Client: Which surface of the target does this minibinder cover? The target is a phosphotyrosine protein phosphatase I domain-containing protein from Bacillaceae.

Its sequence is: MTNVLFVCTGNTCRSPMAEALFRHLCDIDSVDVRSAGVFAVDGSNASHHAIEALKEKGIECIHQSSSLTNELVEWATVILTMTNNHKQAVIDLYPHVGRKTFTLSEYVGEENGEKRDISDPFGGTLAMYRQTLSDLQELIQQLVKKLQK

The 94-residue starting binder is: MLARLIKLLKRAFTTMASDTTFFVRNGGTEPSAVEARKKEMRRRMHHLIRKQAKKLGLAHLEPLFNRIADEAIDEFFAELEKLAKEVKAERAAQ

Co-folded model of the target and the binder:
């Protein structure tokens, strides 16, 4: 059983899009996915532009934001953060999960040798959300392939 | 207790500030977009302060930490607005 946890700051933009994309693209029965925010306000909907960008790809997003908790980090077999700063924040808060905490980019893009953070589109245009979603889809397709092996 | 709360608040501020700087460098330079991020950062910091101060038995310090966070946010965004203008000018010249 592989439990994937995507983490960003607020769990309203990047990580809900990542979760929805992963759930849509991954059909492995032994894999589950959740998302959380390191510094989230619980119970918020995903950003309107995030929902709209996903809908354009035929993906429904039904989401309530969640703060990162001890229960979630213990549930996760791998923690995938949107940026290196998120990775450091997770490790600062939960030092014992460092060996299973990676940026999404570093976890899937090791062979390219180039690491990149995923930009936060919050407050920006739908076009910025579409670009973030495109970046996520590229990485999440690689993630699904990695988990199938 | 108090040292733990301060450490957590500093990490939260740094993480959100880094996200916002990245947003601006990616072309998020419109005043309304920057203001939206300022409001959200304030909301998240106030929420975190309230939740963690109560958890740690420091609820009486919530107003103090809110004022400190608000001042830090105001200072950060004053500098960020300079960056936003610089980035906007660079992109217009391309």
């Amino acid at each position: 059983m592989t439990n994937v946890l995507f983490v960003c700051t607020g769990n309203t933009c990047r990580s809900p899009m990542a979760e929805a994309l992963f759930r849509h693209l991954c059909d492995i029965d032994s894999v589950d996915v959740r998302s959380a925010g390191v510094f989230a306000v619980d119970g918020s909907n995903a950003s309107h532009h995030a929902i709209e960008a996903l809908k354009e790809k035929g993906i429904e997003c039904i989401h309530q934001s969640s703060s990162l908790t001890n229960e979630l980090v213990e549930w996760a077999t791998v923690i995938l953060t949107m940026t290196n700063n998120h990775k450091q924040a997770v490790i600062d808060l939960y030092p014992h999960v460092g060996r299973k905490t990676f940026t999404l980019s570093e976890y899937v893009g090791e062979e390219n040798g180039e690491k990149r953070d995923i930009s936060d589109p919050f407050g920006g245009t739908l076009a910025m959300y579409r670009q973030t979603l495109s970046d996520l889809q590229e990485l999440i397709q690689q993630l699904v392939k990695k988990l199938q092996k | 207790m108090l040292a733990r709360l301060i450490k957590l608040l500093k990490r939260a501020f740094t993480t959100m500030a880094s996200d916002t700087t990245f947003f601006v460098r990616n072309g998020g330079t419109e005043p309304s977009a920057v203001e939206a991020r300022k409001k959200e950062m304030r909301r998240r910091m106030h929420h975190l302060i309230r939740k963690q101060a109560k958890k740690l038995g420091l609820a009486h310090l919530e107003p103090l930490f809110n004022r400190i966070a608000d001042e830090a946010i105001d200072e950060f965004f004053a500098e960020l607005e300079k960056l936003a203008k610089e980035v906007k000018a660079e992109r217009a010249a391309q």

Consultant: Two binder helices cover a patch made largely of loops, around target residues T9, F39 to V41, and S119 to G124. Target helices add R14, M128 and the stretch from N85 to L93. Every structure here is computed, and every verdict on binding comes from scoring those modelled interfaces rather than from measurement. Each mutant is compared with the template, the best design so far, which is initially the starting binder.

Client: What happens with D19L, in the binder's first helix?

Consultant: It is predicted to impair binding severely. Binder D19 forms a salt bridge with target R14 and a hydrogen bond with T9, although it also lies near the negative charge of D120. With leucine, the binder has no reliable placement. Losing those polar partners probably costs more than removing the repulsion saves.

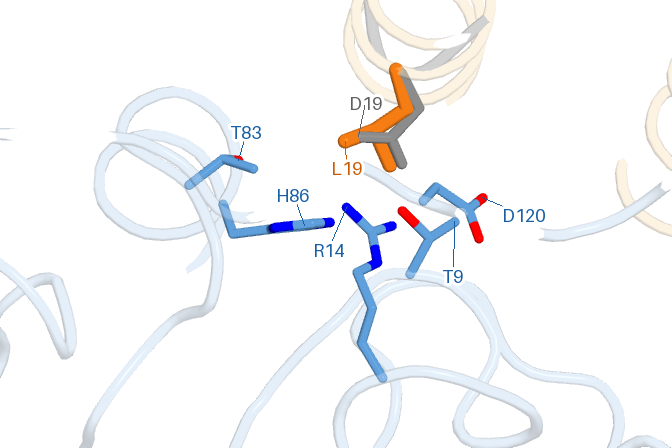
D19L laid onto the template's pose, with the old side chain gray, the new one orange, and target T9, R14 and D120 among the blue residues. Only one of the repeated predictions is pictured each time, with dashes for its possible hydrogen bonds; some don't hold up in repeat predictions, and the text doesn't count them.

Client: And N26T, further along that helix?

Consultant: This mutant scores far below the template. Binder N26 makes a hydrogen bond to target S119, whereas threonine leaves the docking uncertain. Threonine can form hydrogen bonds too, but its shorter, branched side chain may not reach the same partner.

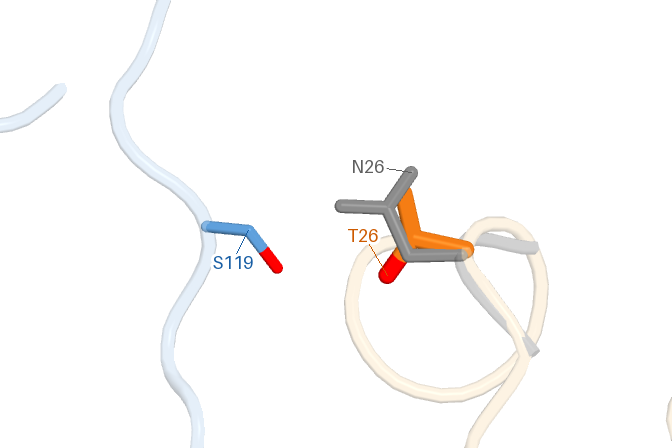
N26T overlaid on the template's pose, beside target S119.

Client: How does F23Q fare?

Consultant: Predicted binding is greatly impaired. The binder's F23 ring, on the first helix, rests against target P121, G123, G124 and M128, and the glutamine mutant yields no dependable complex. Glycines leave the backbone accessible to a flat ring, so a flexible amide is plausibly a poor replacement.

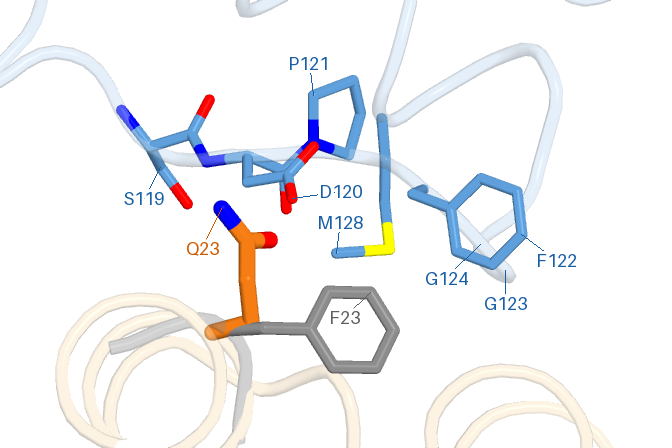
F23Q placed on the template's pose, with target S119 through G124 and M128.

Client: What about H47Q, in the second helix?

Consultant: It scores below the template. Binder H47 lies against target V41, and glutamine keeps that contact. A ring might cover valine better than a flexible chain does, but the contacts alone do not explain the drop.

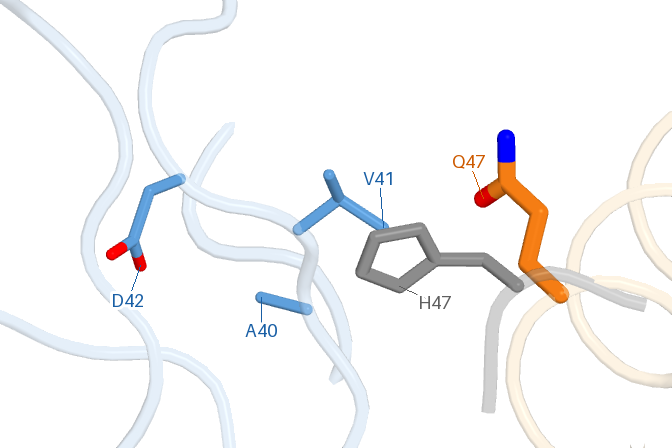
H47Q beside target A40, V41 and D42.

Client: What does D19I do?

Consultant: This substitution is predicted to impair binding sharply. Isoleucine can make neither aspartate's salt bridge to target R14 nor its hydrogen bond to T9, and the binder's position becomes uncertain. As with leucine, a hydrocarbon seems ill suited to this polar site.

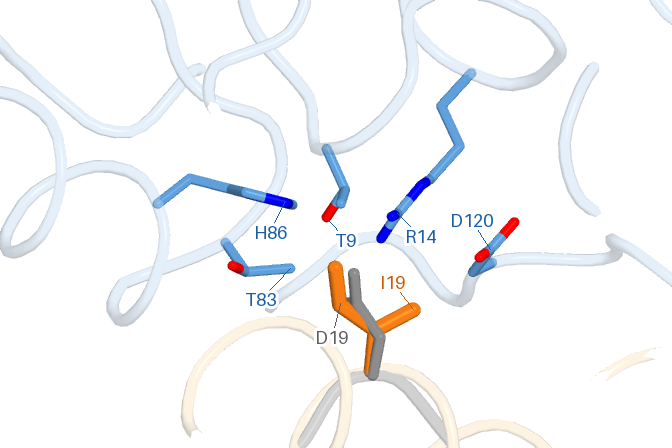
D19I superimposed on the template's pose, near target T9, R14 and D120.

Client: How about S18N, one position earlier?

Consultant: The mutant scores well below the template. Binder S18 forms a hydrogen bond with target N85, but no trustworthy arrangement emerges with asparagine. Both side chains are polar, so the difficulty may be extra size or a different bonding geometry.

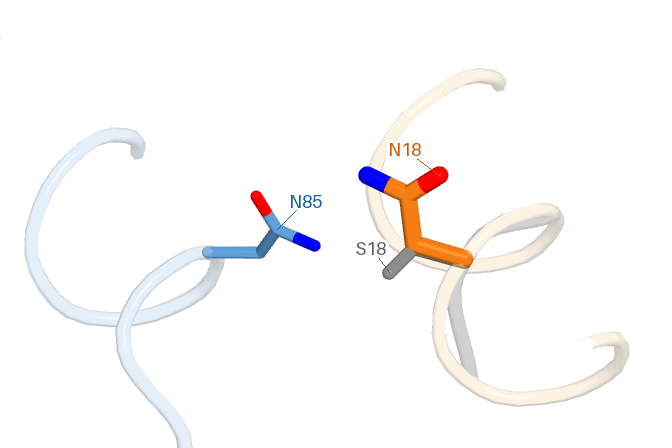
S18N laid onto the template's pose, next to target N85.

Client: And A33S, in the second helix?

Consultant: It is predicted to impair binding greatly. Binder A33 only grazes target G123, yet the serine mutant has no convincing docked position. A hydroxyl could be costly if it loses water without finding a partner, though so faint a contact leaves the cause unclear.

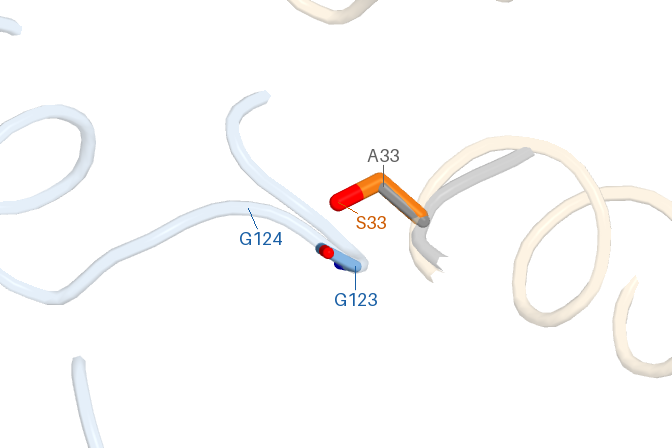
A33S overlaid on the template's pose, by target G123 and G124.

Client: Where does F22V land?

Consultant: Far below the template. Binder F22, on the first helix, leans on target D117 and S119, and with valine the complex cannot be placed reliably. A short, purely hydrophobic side chain may offer these polar neighbours neither the ring's broad surface nor a compatible polar group.

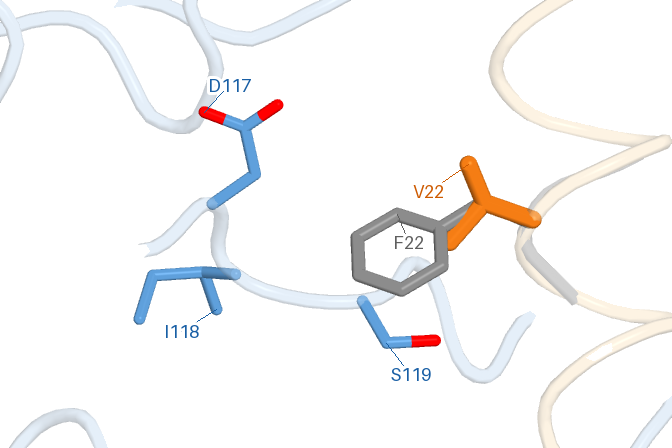
F22V set on the template's pose, with target D117, I118 and S119.

Client: What is the result for L8I, early in the first helix?

Consultant: It scores about level with the template, so the substitution is not kept. Leucine and isoleucine both touch target L93, which suggests that either shape can supply this hydrophobic contact.

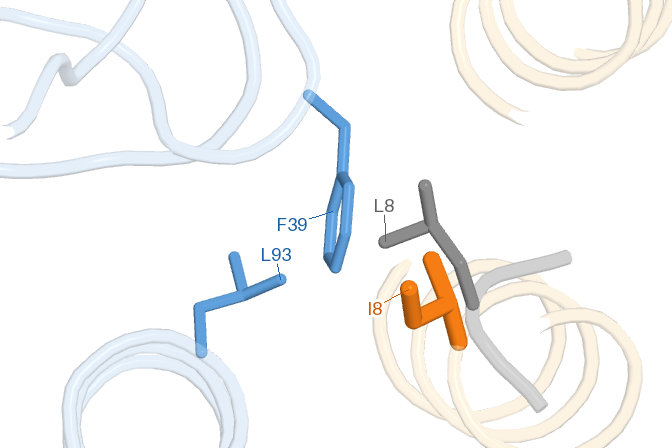
L8I with target F39 and L93.

Client: What about F23V?

Consultant: Valine is predicted to impair binding heavily. The ring's contacts with target P121, G123, G124 and M128 give way to an unresolved placement. Valine is hydrophobic, but probably too short to span that surface.

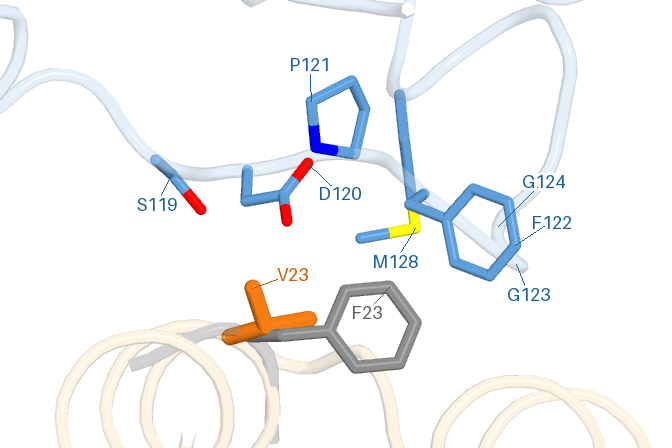
F23V superimposed on the template's pose, facing target S119 through G124 and M128.

Client: And F22T?

Consultant: This mutant scores above the template and takes its place. Where phenylalanine rests on target D117 and S119, threonine only brushes S119. Hydrogen bonds from binder S18 to target N85 and from binder D19 to target T9 also disappear, so the contacts do not explain the gain. The comparison with valine is useful, however: the two have nearly the same shape, so threonine's hydroxyl may be what suits these polar surroundings.

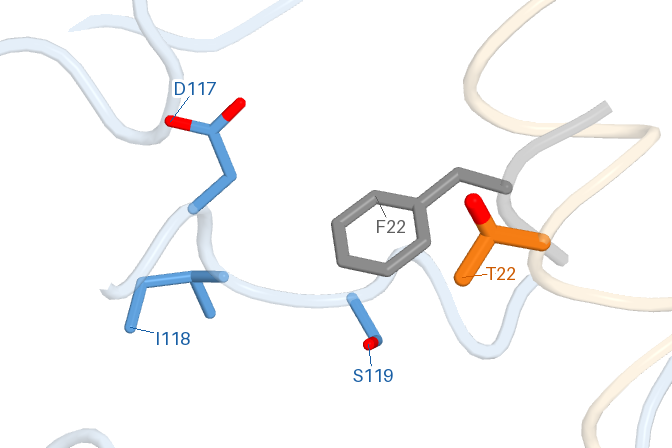
F22T alongside target D117, I118 and S119.

Client: With F22T carried forward, how does F23L do?

Consultant: It scores far below the new template. Phenylalanine still covers target P121, G123, G124 and M128, while leucine gives no settled binding mode. Even a fairly large hydrophobic side chain falls short, which points to a need for the ring's flat shape.

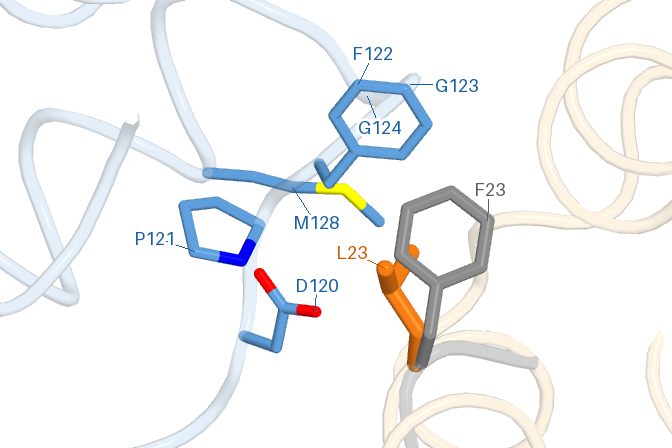
F23L laid onto the template's pose, with target D120 through G124 and M128.

Client: What comes of A12Q, in the first helix?

Consultant: Modelled binding is badly impaired. Binder A12 sits against target F39, and the glutamine mutant cannot be docked with confidence. Alanine's methyl group lets a helix approach an aromatic ring closely, and a longer polar chain probably does not fit.

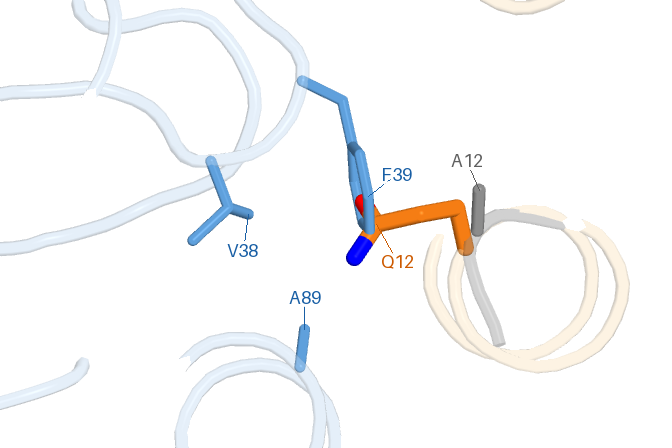
A12Q overlaid on the template's pose, among target V38, F39 and A89.

Client: And R43I, in the second helix?

Consultant: It is predicted to improve binding, and joins F22T in the template. Binder R43 by now makes only glancing contact with target V41, and isoleucine has no persistent target contact. No new interaction accounts for the gain. The effect could be indirect, perhaps through less crowding of positive charge along this arginine-rich helix.

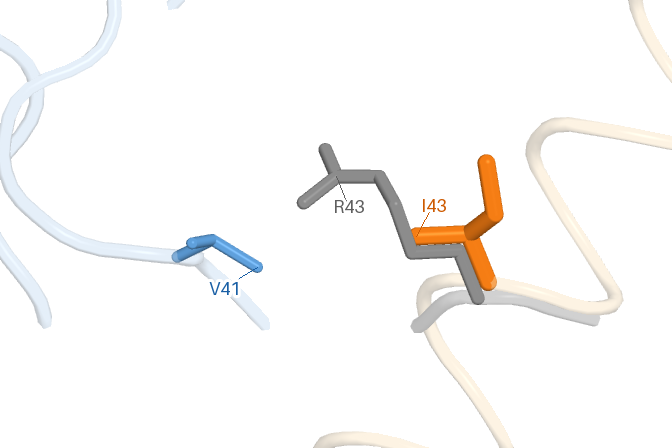
R43I shown with target V41.

Client: How does D19E compare?

Consultant: It scores far below the template. Binder D19 holds its salt bridge with target R14 while lying against D120, but glutamate leaves the complex poorly defined. Charge alone therefore seems insufficient. The additional methylene may carry the carboxylate past R14 or too near the acidic D120.

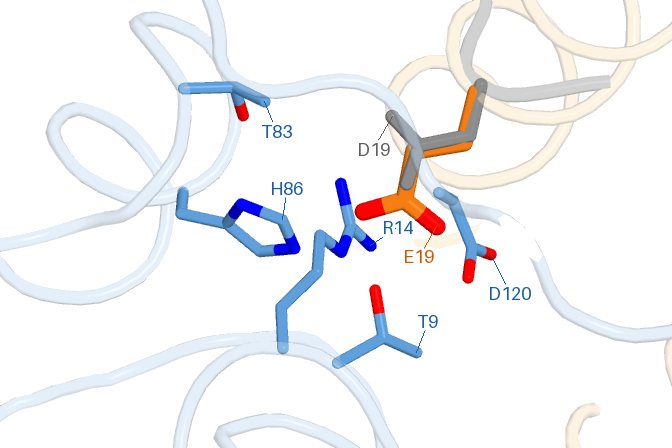
D19E placed on the template's pose, near target T9, R14 and D120.

Client: What about G28K, in the loop between the binder's first two helices?

Consultant: The substitution is predicted to impair binding severely. Binder G28 just skims target M128, and with lysine there is no credible placement. Glycine permits backbone angles that other residues find difficult, so lysine may distort the turn, or it may simply crowd the target.

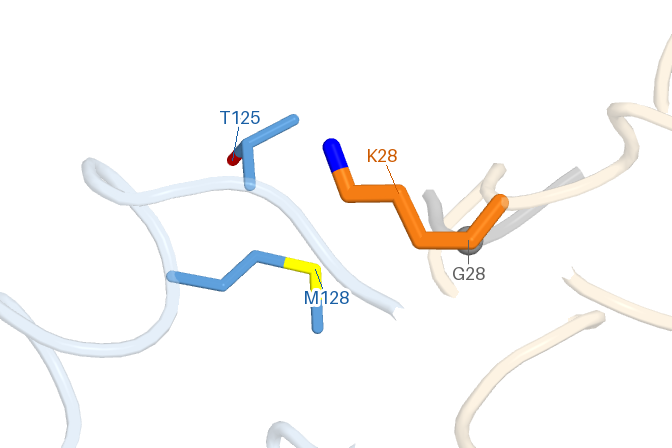
G28K near target T125 and M128.

Client: What does F23N give?

Consultant: A mutant that scores far below the template. Asparagine trades the ring's packing against target P121, G123, G124 and M128 for hydrogen bonds to the backbone of D120 and F122. Binder R37 also gains packing against target F122. These additions apparently cannot repay the lost ring, perhaps because new hydrogen bonds largely replace ones already made with water.

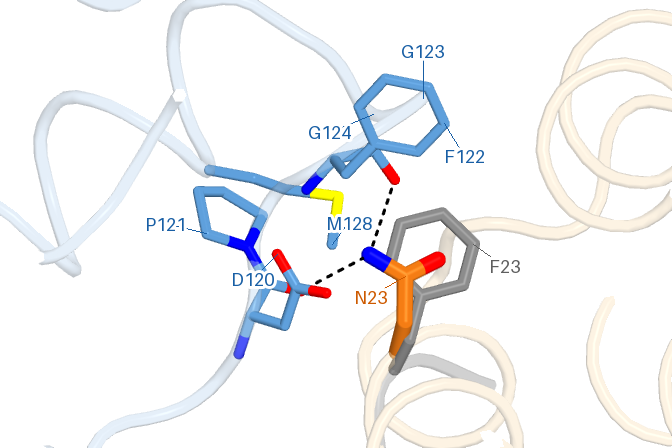
F23N with target D120 through G124 and M128.

Client: And L48F, in the second helix?

Consultant: It is predicted to improve binding and is kept. Leucine contacts target F39, while phenylalanine reaches both F39 and L93. Elsewhere, binder R4 gains a hydrogen bond to the backbone of target D92, binder L8 gains packing against D92, and binder M16 regains its contact with target F39. The larger ring plausibly bridges the hydrophobic patch and helps seat the first helix.

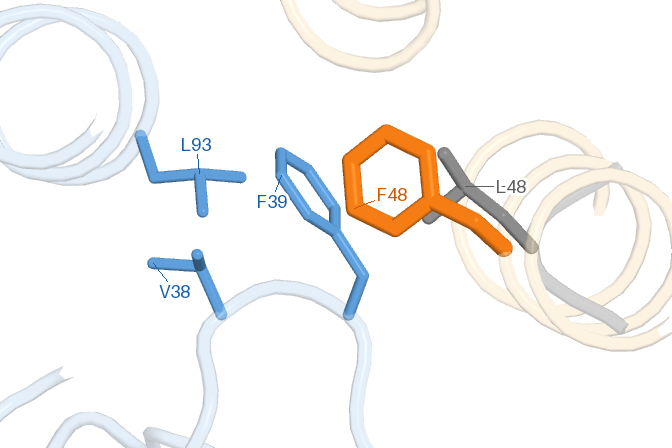
L48F beside target V38, F39 and L93.

Client: Which design ranks highest overall?

Consultant: The one combining F22T, R43I and L48F. It scores far above the starting binder, and its interface is predicted with confidence.

Its sequence is: MLARLIKLLKRAFTTMASDTTTFVRNGGTEPSAVEARKKEMRIRMHHFIRKQAKKLGLAHLEPLFNRIADEAIDEFFAELEKLAKEVKAERAAQ

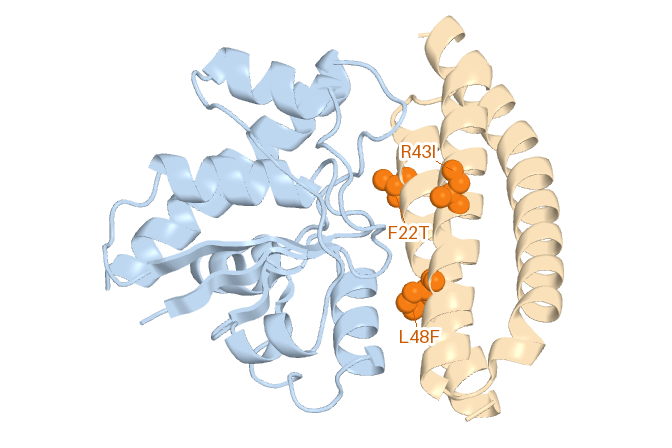
The whole final complex, with the target pale blue, the binder pale orange, and side chains that differ from the start as orange spheres.

Client: So what does this target want from a binder?

Consultant: The predictions favor aspartate at binder position 19, paired with target R14, and phenylalanine at 23, spread over target P121, G123, G124 and M128. Around target F39 and L93 they favor close hydrophobic packing, with a small alanine at binder position 12, an aromatic ring at 48, and either leucine or isoleucine at 8. They also favor keeping binder N26 for target S119 and binder H47 for target V41. In the final model, binder K7 and R11 form salt bridges with target D92, and binder R37 with target D120, although no mutant tests these.

Where contact is light or absent, the predictions prefer threonine at binder position 22 and isoleucine at 43, for less certain reasons. They argue against valine at 22, against enlarging binder A12, S18, G28 or A33, against lengthening D19 or making it hydrophobic, and against exchanging the F23 ring for an aliphatic or amide side chain.